User: DUF1659 domain-containing protein from Clostridiaceae poses a chemical problem: its helical face is greasy, yet charged residues crowd the edge. How does an antibody Fv accommodate both?

Target: MAITSNKISSMLQLKVKTGTDHEGNDITALQSYRKVKIDAAEQDVYDVAQVLGSYQTTPLVGVLKTDSFELINEA

Starting Fv: VH: QVQLQQPGAELVRPGASVKLSCKASGYTLKYSFMNWFKQRPDQGLEWIGRILLLLDLIHYNQKFKDKAILTVDRSSSTAYMQLSSLTSEDSAVYYCTREEFIRPGILVFHYWGQGTSVTVSS VL: DVVMTQTPLSLPVSLGDQASISCRSSQTHLDDSSNSRLHWYLQKPGQSPKLLIYKVSNRYSGVPDRFSGSGSGTDFTLKISRVEAEDLGVYFCSQDSFPGLTFGGGTKLEIK

Here is the predicted structure of the unmutated complex.
């Protein structure tokens, strides 16, 4: 009896600066790209994020990769 | 140099499916969305959807969500569009084109394939 | 969904005439600088579309100054001050909005 984990989704999020608050802190937002290929290399994901960010007028300040997993009891 | 190669023509029967190819060359294309358009002689250009070659990120025009399936073969740098349940309304020229930003925030289509003419014979 | 409506569908002209092509969007789309995201393309016979004007009024590199774009809100116009034979073809307006892209139905510029 063994528990395994299967990756079921991968999401790319670009963290962009949208403004500055009253105290001078960055206000940020996430731009999400769902259903990224499950087996994509993290370097490829990062490189795409940099390219996509370079085409926008809102500055890219971070790159997030969010993965979800299903845990299964392998009988 | 960016090049997008499409077959010239496809002749298909009503009710069948066809898989159109768009082979890209050029290193920068794997980081850019490949877009697909439909053009009939009496109609303008209709955007079908786009796919990012490296990550399989896909966006569809809602009109085509049940008609078209976009895929990519990363190893061959080839984007595909499968059209299903073909009717005479699907007879058109189908273009692939890479989106390009000429300045931050200004998206244009600079590089186009020559188009594939799909004819659905009754 | 955004709908782009072009008029006229066909515009017969004589060489040297002024031509005017209209594009109407079903809704306003602005970039971060409150500029409309409307572009114009020309498709010459047997060719793929080519960019003429971006963001309403900016001529793309190599586009002659006889082409001008104007408009705001939902109503936009492309003008050709003196039509030349090389200007013949189908003109499209377009706009981009995530996750979609919309082109108008086209205006065919042709000789009378």

Model: At the start, VH CDR-H2 leucines cover target Y33, V36, V45 and V48, while VH Y31 lies against target D47 and V51, and VH F101 against target Y55. Numbering is sequential along each chain. Every structure and binding outcome here is computed, not measured.

User: How does VH L53S with VL S97L alter recognition?

Model: Predicted recognition worsens. Neither original residue steadily touches the target, and the mutant has no reliable pose, so contacts cannot explain it.

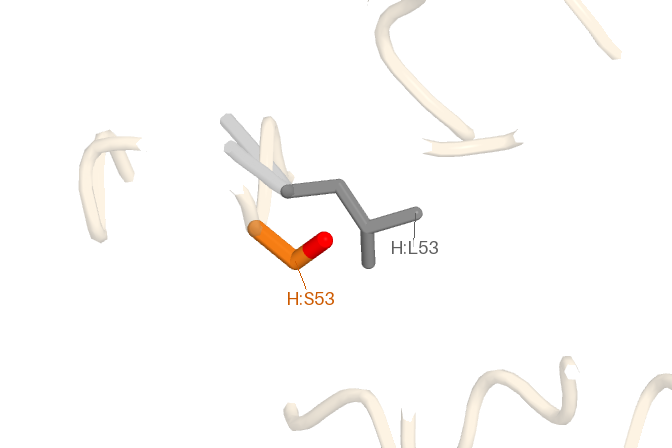
VH L53S, with no target residue near enough to draw; close-ups show old side chains in gray, new in orange and target residues in blue. Throughout, dashed lines are the polar contacts of just the one model drawn; the discussion ignores those that don't recur across predictions.

User: Does VH L54Y/I106V reduce affinity?

Model: Yes, predicted affinity falls sharply. VH L54 rests on target D44 and V48, while VH I106 makes no lasting contact. Tyrosine may suit the leucine's spot poorly, but the mutant's placement is uncertain.

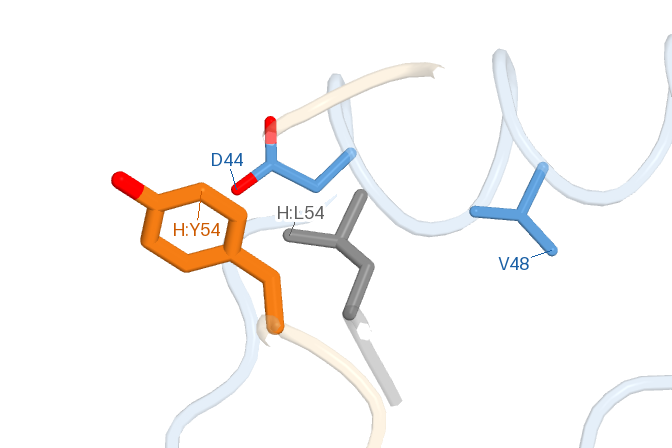
VH L54Y with target D44 and V48.

User: Does VH Y31K/L54Y bring stronger binding?

Model: No, modelled binding weakens. VH K31 trades tyrosine's packing on target D47 and V51 for a salt bridge to D44. VH Y54 hydrogen-bonds to that same aspartate, but the pose shifts, and VH L55 and G105 lose backbone hydrogen bonds to target K37 and Y55 respectively. Those losses may outweigh the gains.

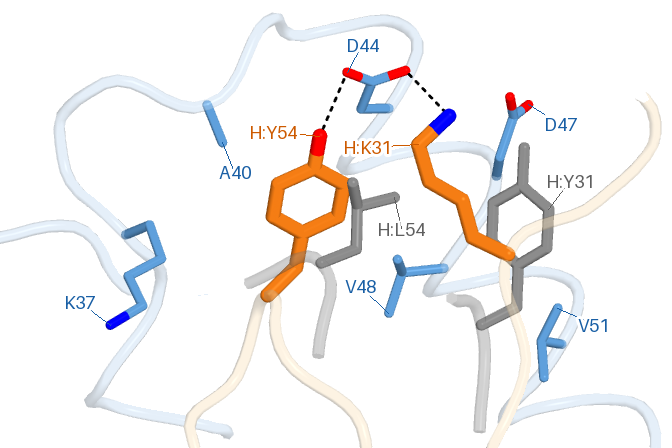
VH Y31K/L54Y with target K37, A40, D44, D47, V48 and V51.

User: Would VH L52D/L54Q bind any differently?

Model: Yes, more weakly in the prediction, with no dependable pose. Both leucines touch target V48, and polar replacements probably cover a valine poorly.

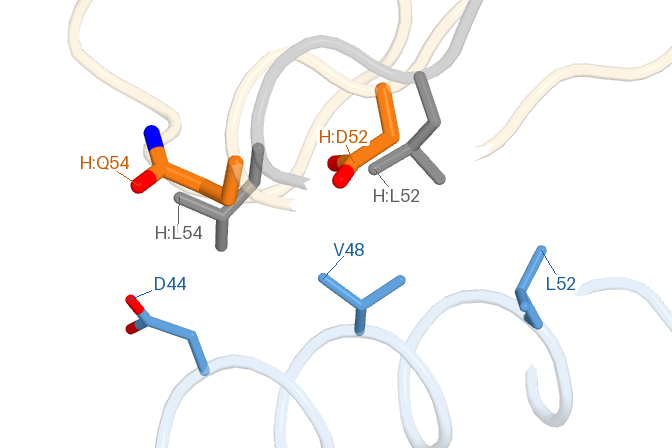
VH L52D/L54Q with target D44, V48 and L52.

User: Quick question: does VH D56V/P104A bind better?

Model: No, it is predicted to bind worse. VH D56 lies against target K37, and VH P104 grazes target S54 to T57. Losing a complementary charge or proline's stiffness could matter, though the new pose is too uncertain to tell.

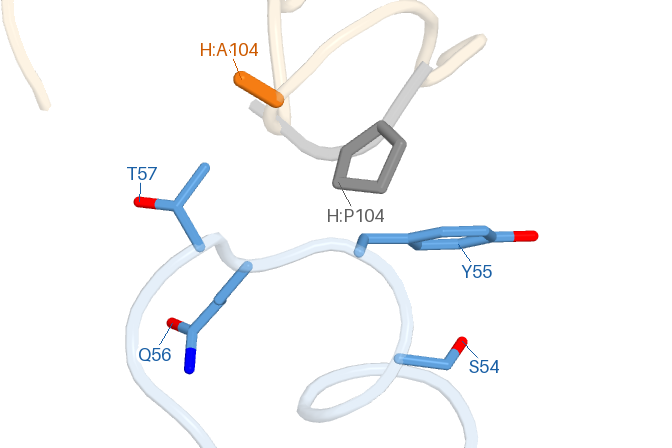
VH P104A, laid onto the earlier pose, with target S54, Y55, Q56 and T57.

User: What does VH Y31K/F101Y do to recognition?

Model: Predicted recognition improves, making this the best design so far. VH K31 now pairs with both target D44 and D47, and aromatic VH 101 moves from target Y55 to V51. In the shifted pose, VH K30 also bridges to D44, and VH L54 takes over L55's backbone bond to target K37. Lysine suits this acidic patch, but neither change is tested alone.

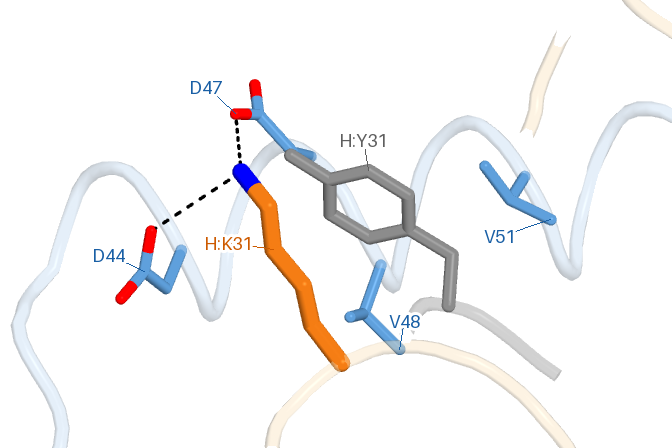
VH Y31K with target D44, D47, V48 and V51.

User: Building on that, does VH L54Y/Y101L lower affinity?

Model: Yes, predicted affinity drops steeply. VH Y54 keeps the backbone bond and adds a hydrogen bond to target D44, but loses leucine's contact with V45. VH L101 leaves target V51 and only brushes S54. Lost hydrophobic coverage is a plausible cause.

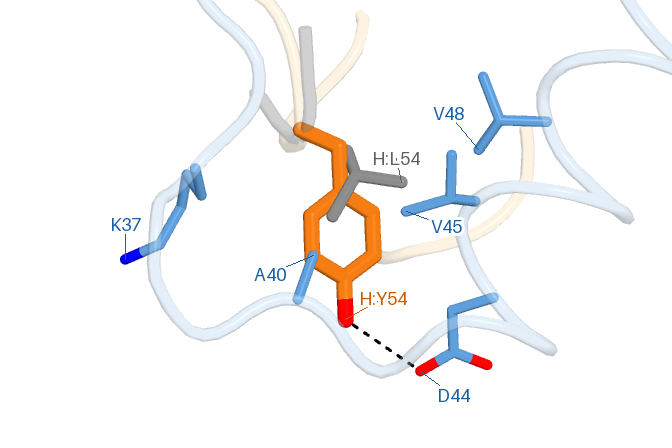
VH L54Y with target K37, A40, D44, V45 and V48.

User: Does VH L55Y/Y101W strengthen binding?

Model: No, computed binding is much weaker, with no trustworthy pose. VH L55 nestles among target L12, Y33, V36 and V48, and VH Y101 covers V51. Larger rings may not fit.

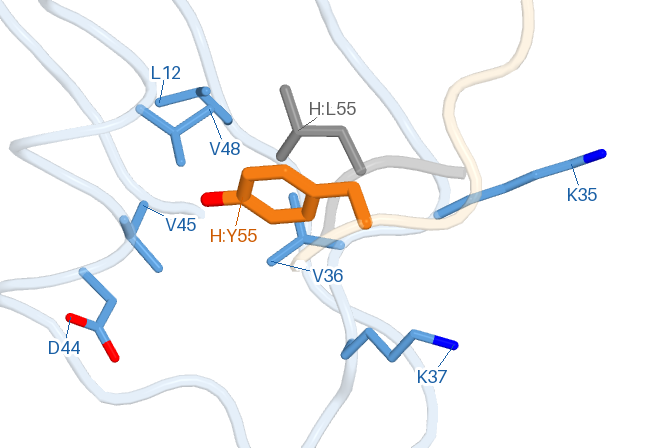
VH L55Y with target L12, K35, V36, K37, D44, V45 and V48.

User: Would VH L54W/L107Y differ from the best design so far?

Model: Yes, it is expected to bind more weakly. VH W54 reaches target V36 but loses the backbone bond to K37, while VH 107 leaves target Y55 for Q50, V51 and S54. VH K30's salt bridge also disappears. The extra bulk seems to displace useful contacts.

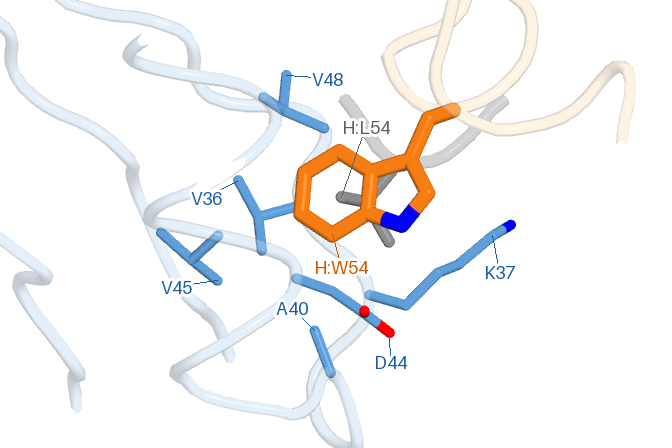
VH L54W with target V36, K37, A40, D44, V45 and V48.

User: Does VH I106L with VL F98I help?

Model: No, predicted binding is far worse. VH 106 loses a glancing touch on target Y55. VL F98 spans target L52 and Y55, whereas isoleucine reaches only Y55. The ring's reach may matter, though these small differences hardly explain so large a drop.

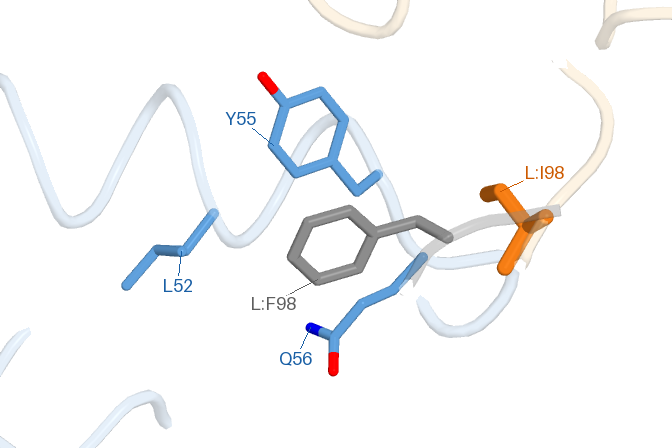
VL F98I with target L52, Y55 and Q56.

User: How does VH L53F with VL R37L affect recognition?

Model: Predicted recognition is about unchanged, and the mutant is not kept. VH 53 lets go of target K37, and VL 37 loses target Y55 and a hydrogen bond to the S54 backbone. As the pose shifts, VH K30 and K31 leave target D44, but K31 settles against D47, V48 and V51, perhaps compensating.

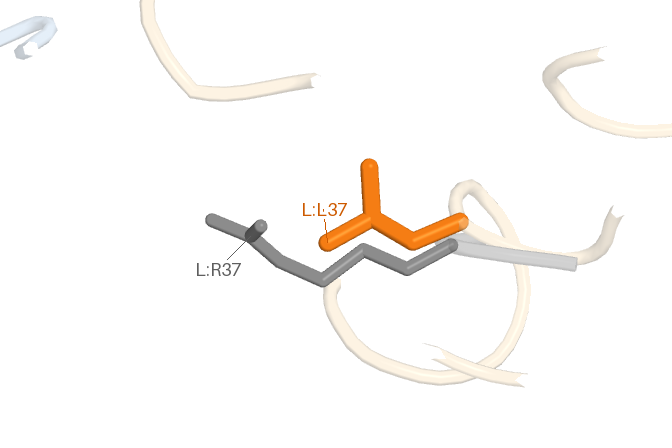
VL R37L, with the old binder laid onto the new pose and no target residue near enough to draw.

User: Does VH T28N with VL D32R reduce affinity?

Model: No, predicted affinity rises, and both changes carry forward. VL D32 only skims target Q56 and T57, whereas arginine hydrogen-bonds to the backbone of G53 and Q56. Its long, donor-rich side chain suits the carbonyls exposed at a helix end. VH K30 also switches from target D44 to D39. VH 28 makes no steady contact either way, so arginine is the likelier contributor.

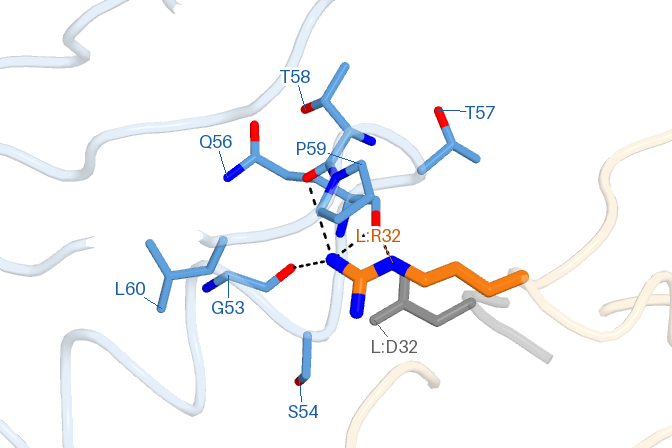
VL D32R with target G53, S54 and Q56 through L60.

User: Does VH L55I/L57D give stronger binding than that?

Model: No, modelled binding weakens greatly. VH I55 keeps target Y33, V36 and V48 but misses L12, and VH D57 barely reaches Y33, which leucine covers. Altered branching and a charge beside this nonpolar patch could both hurt.

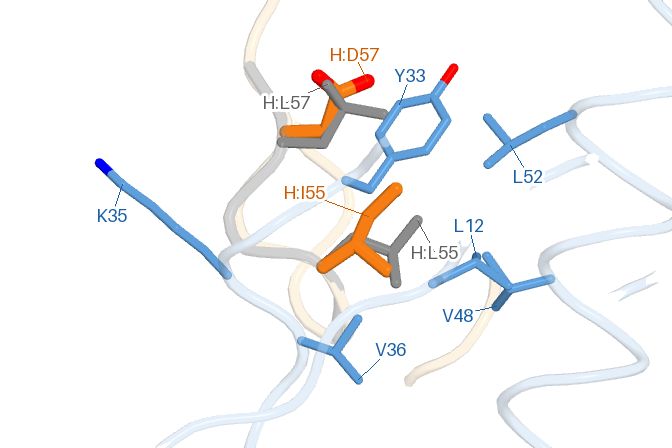
VH L55I/L57D with target L12, Y33, K35, V36, V48 and L52.

User: Would VH L54Y/I102F bind differently?

Model: Yes, far more weakly by prediction. VH 102 gains contact with target V48 and V51 as the pose shifts. VH Y54 hydrogen-bonds to target D44 but loses V45, V48 and the K37 backbone bond, while VH L55 loses target L12. CDR-H2 appears to be unseated.

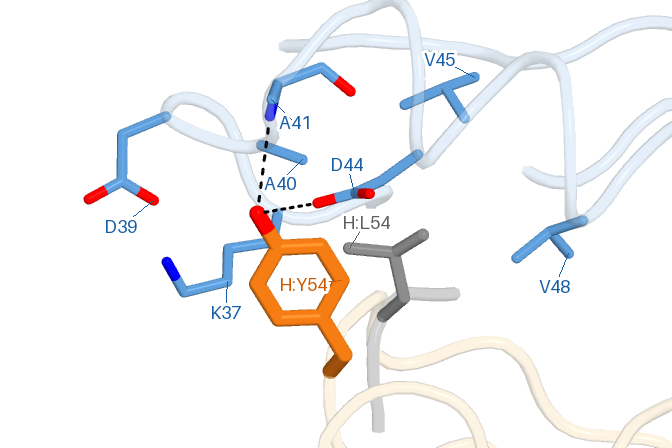
VH L54Y with target K37, D39, A40, A41, D44, V45 and V48.

User: Does VH K30F/I102F bind better?

Model: Yes, predicted binding goes up, giving a new best design so far. VH 30 gives up its salt bridge to target D39, stays against K37 and adds A40, although VH L54 slips off V48. A ring can plausibly lie along lysine's hydrocarbon stem and alanine's methyl. VH 102 has no steady contact before or after, but an indirect contribution remains possible.

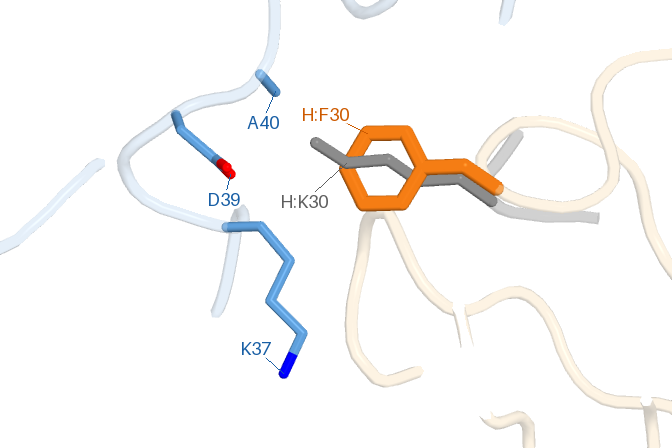
VH K30F with target K37, D39 and A40.

User: How does recognition respond to VH L53S with VL D31H?

Model: It worsens in the model. VH 53 swaps packing on target K37 for a hydrogen bond, and VL H31 newly grazes target T57. Meanwhile VL R32 loses its bonds to the target backbone and VH G105 its bond to target S54, which may explain the decline.

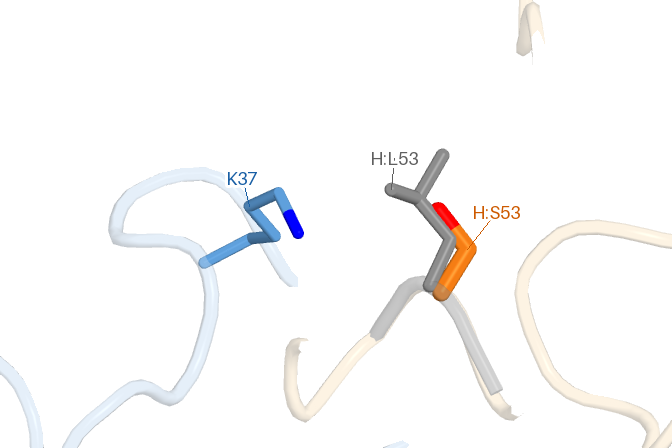
VH L53S with target K37.

User: Does VH L54Y with VL F98L cost affinity?

Model: Yes, predicted affinity falls heavily, and no reliable pose emerges. VH L54 holds target K37, A40, D44 and V45, and VL F98 rests on target Y55. Either replacement could disturb that fit.

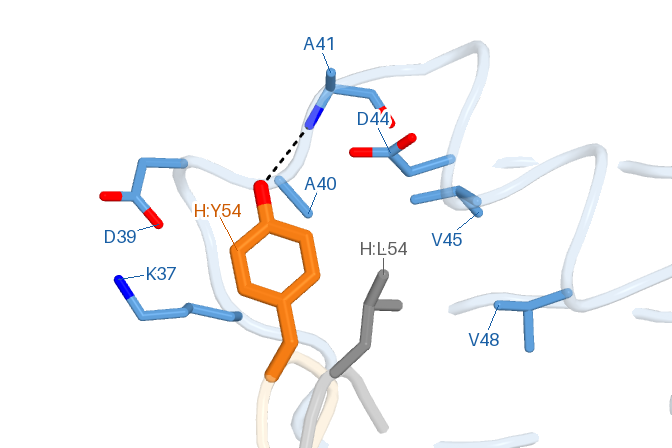
VH L54Y with target K37, D39, A40, A41, D44, V45 and V48.

User: Which design is best overall?

Model: The one carrying VH T28N/K30F/Y31K/F101Y/I102F and VL D32R. It is predicted to bind far better than the start, with a confidently modelled interface.

Final Fv: VH: QVQLQQPGAELVRPGASVKLSCKASGYNLFKSFMNWFKQRPDQGLEWIGRILLLLDLIHYNQKFKDKAILTVDRSSSTAYMQLSSLTSEDSAVYYCTREEYFRPGILVFHYWGQGTSVTVSS VL: DVVMTQTPLSLPVSLGDQASISCRSSQTHLDRSSNSRLHWYLQKPGQSPKLLIYKVSNRYSGVPDRFSGSGSGTDFTLKISRVEAEDLGVYFCSQDSFPGLTFGGGTKLEIK

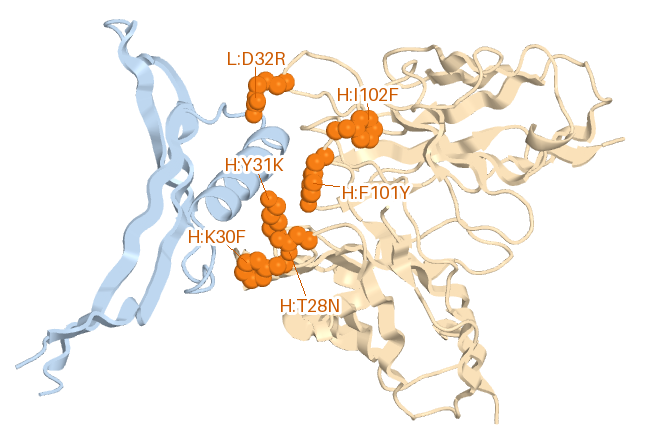
The final complex, target pale blue and binder pale orange, with side chains differing from the start as orange spheres.

User: So what does this target want?

Model: The predictions favor leucines at VH 52, 54, 55 and 57 over the nonpolar patch of target L12, Y33, V36, V45 and V48, with VH 54 bonded to the K37 backbone. They favor lysine at VH 31 for target D44 and D47, and arginine at VL 32 for the backbone of target G53 and Q56. Aromatics suit VH 30 against target K37 and A40, VH 101 against V51, and VL 98 against Y55, alongside VH L107.

They disfavor large rings at VH 54 or 55, polar replacements for the CDR-H2 leucines, and aliphatic replacements at VH 101 or VL 98. Tyrosine at VH 54 loses in every pairing, even when it gains a hydrogen bond. Because all changes come in pairs, each single-position preference remains an inference.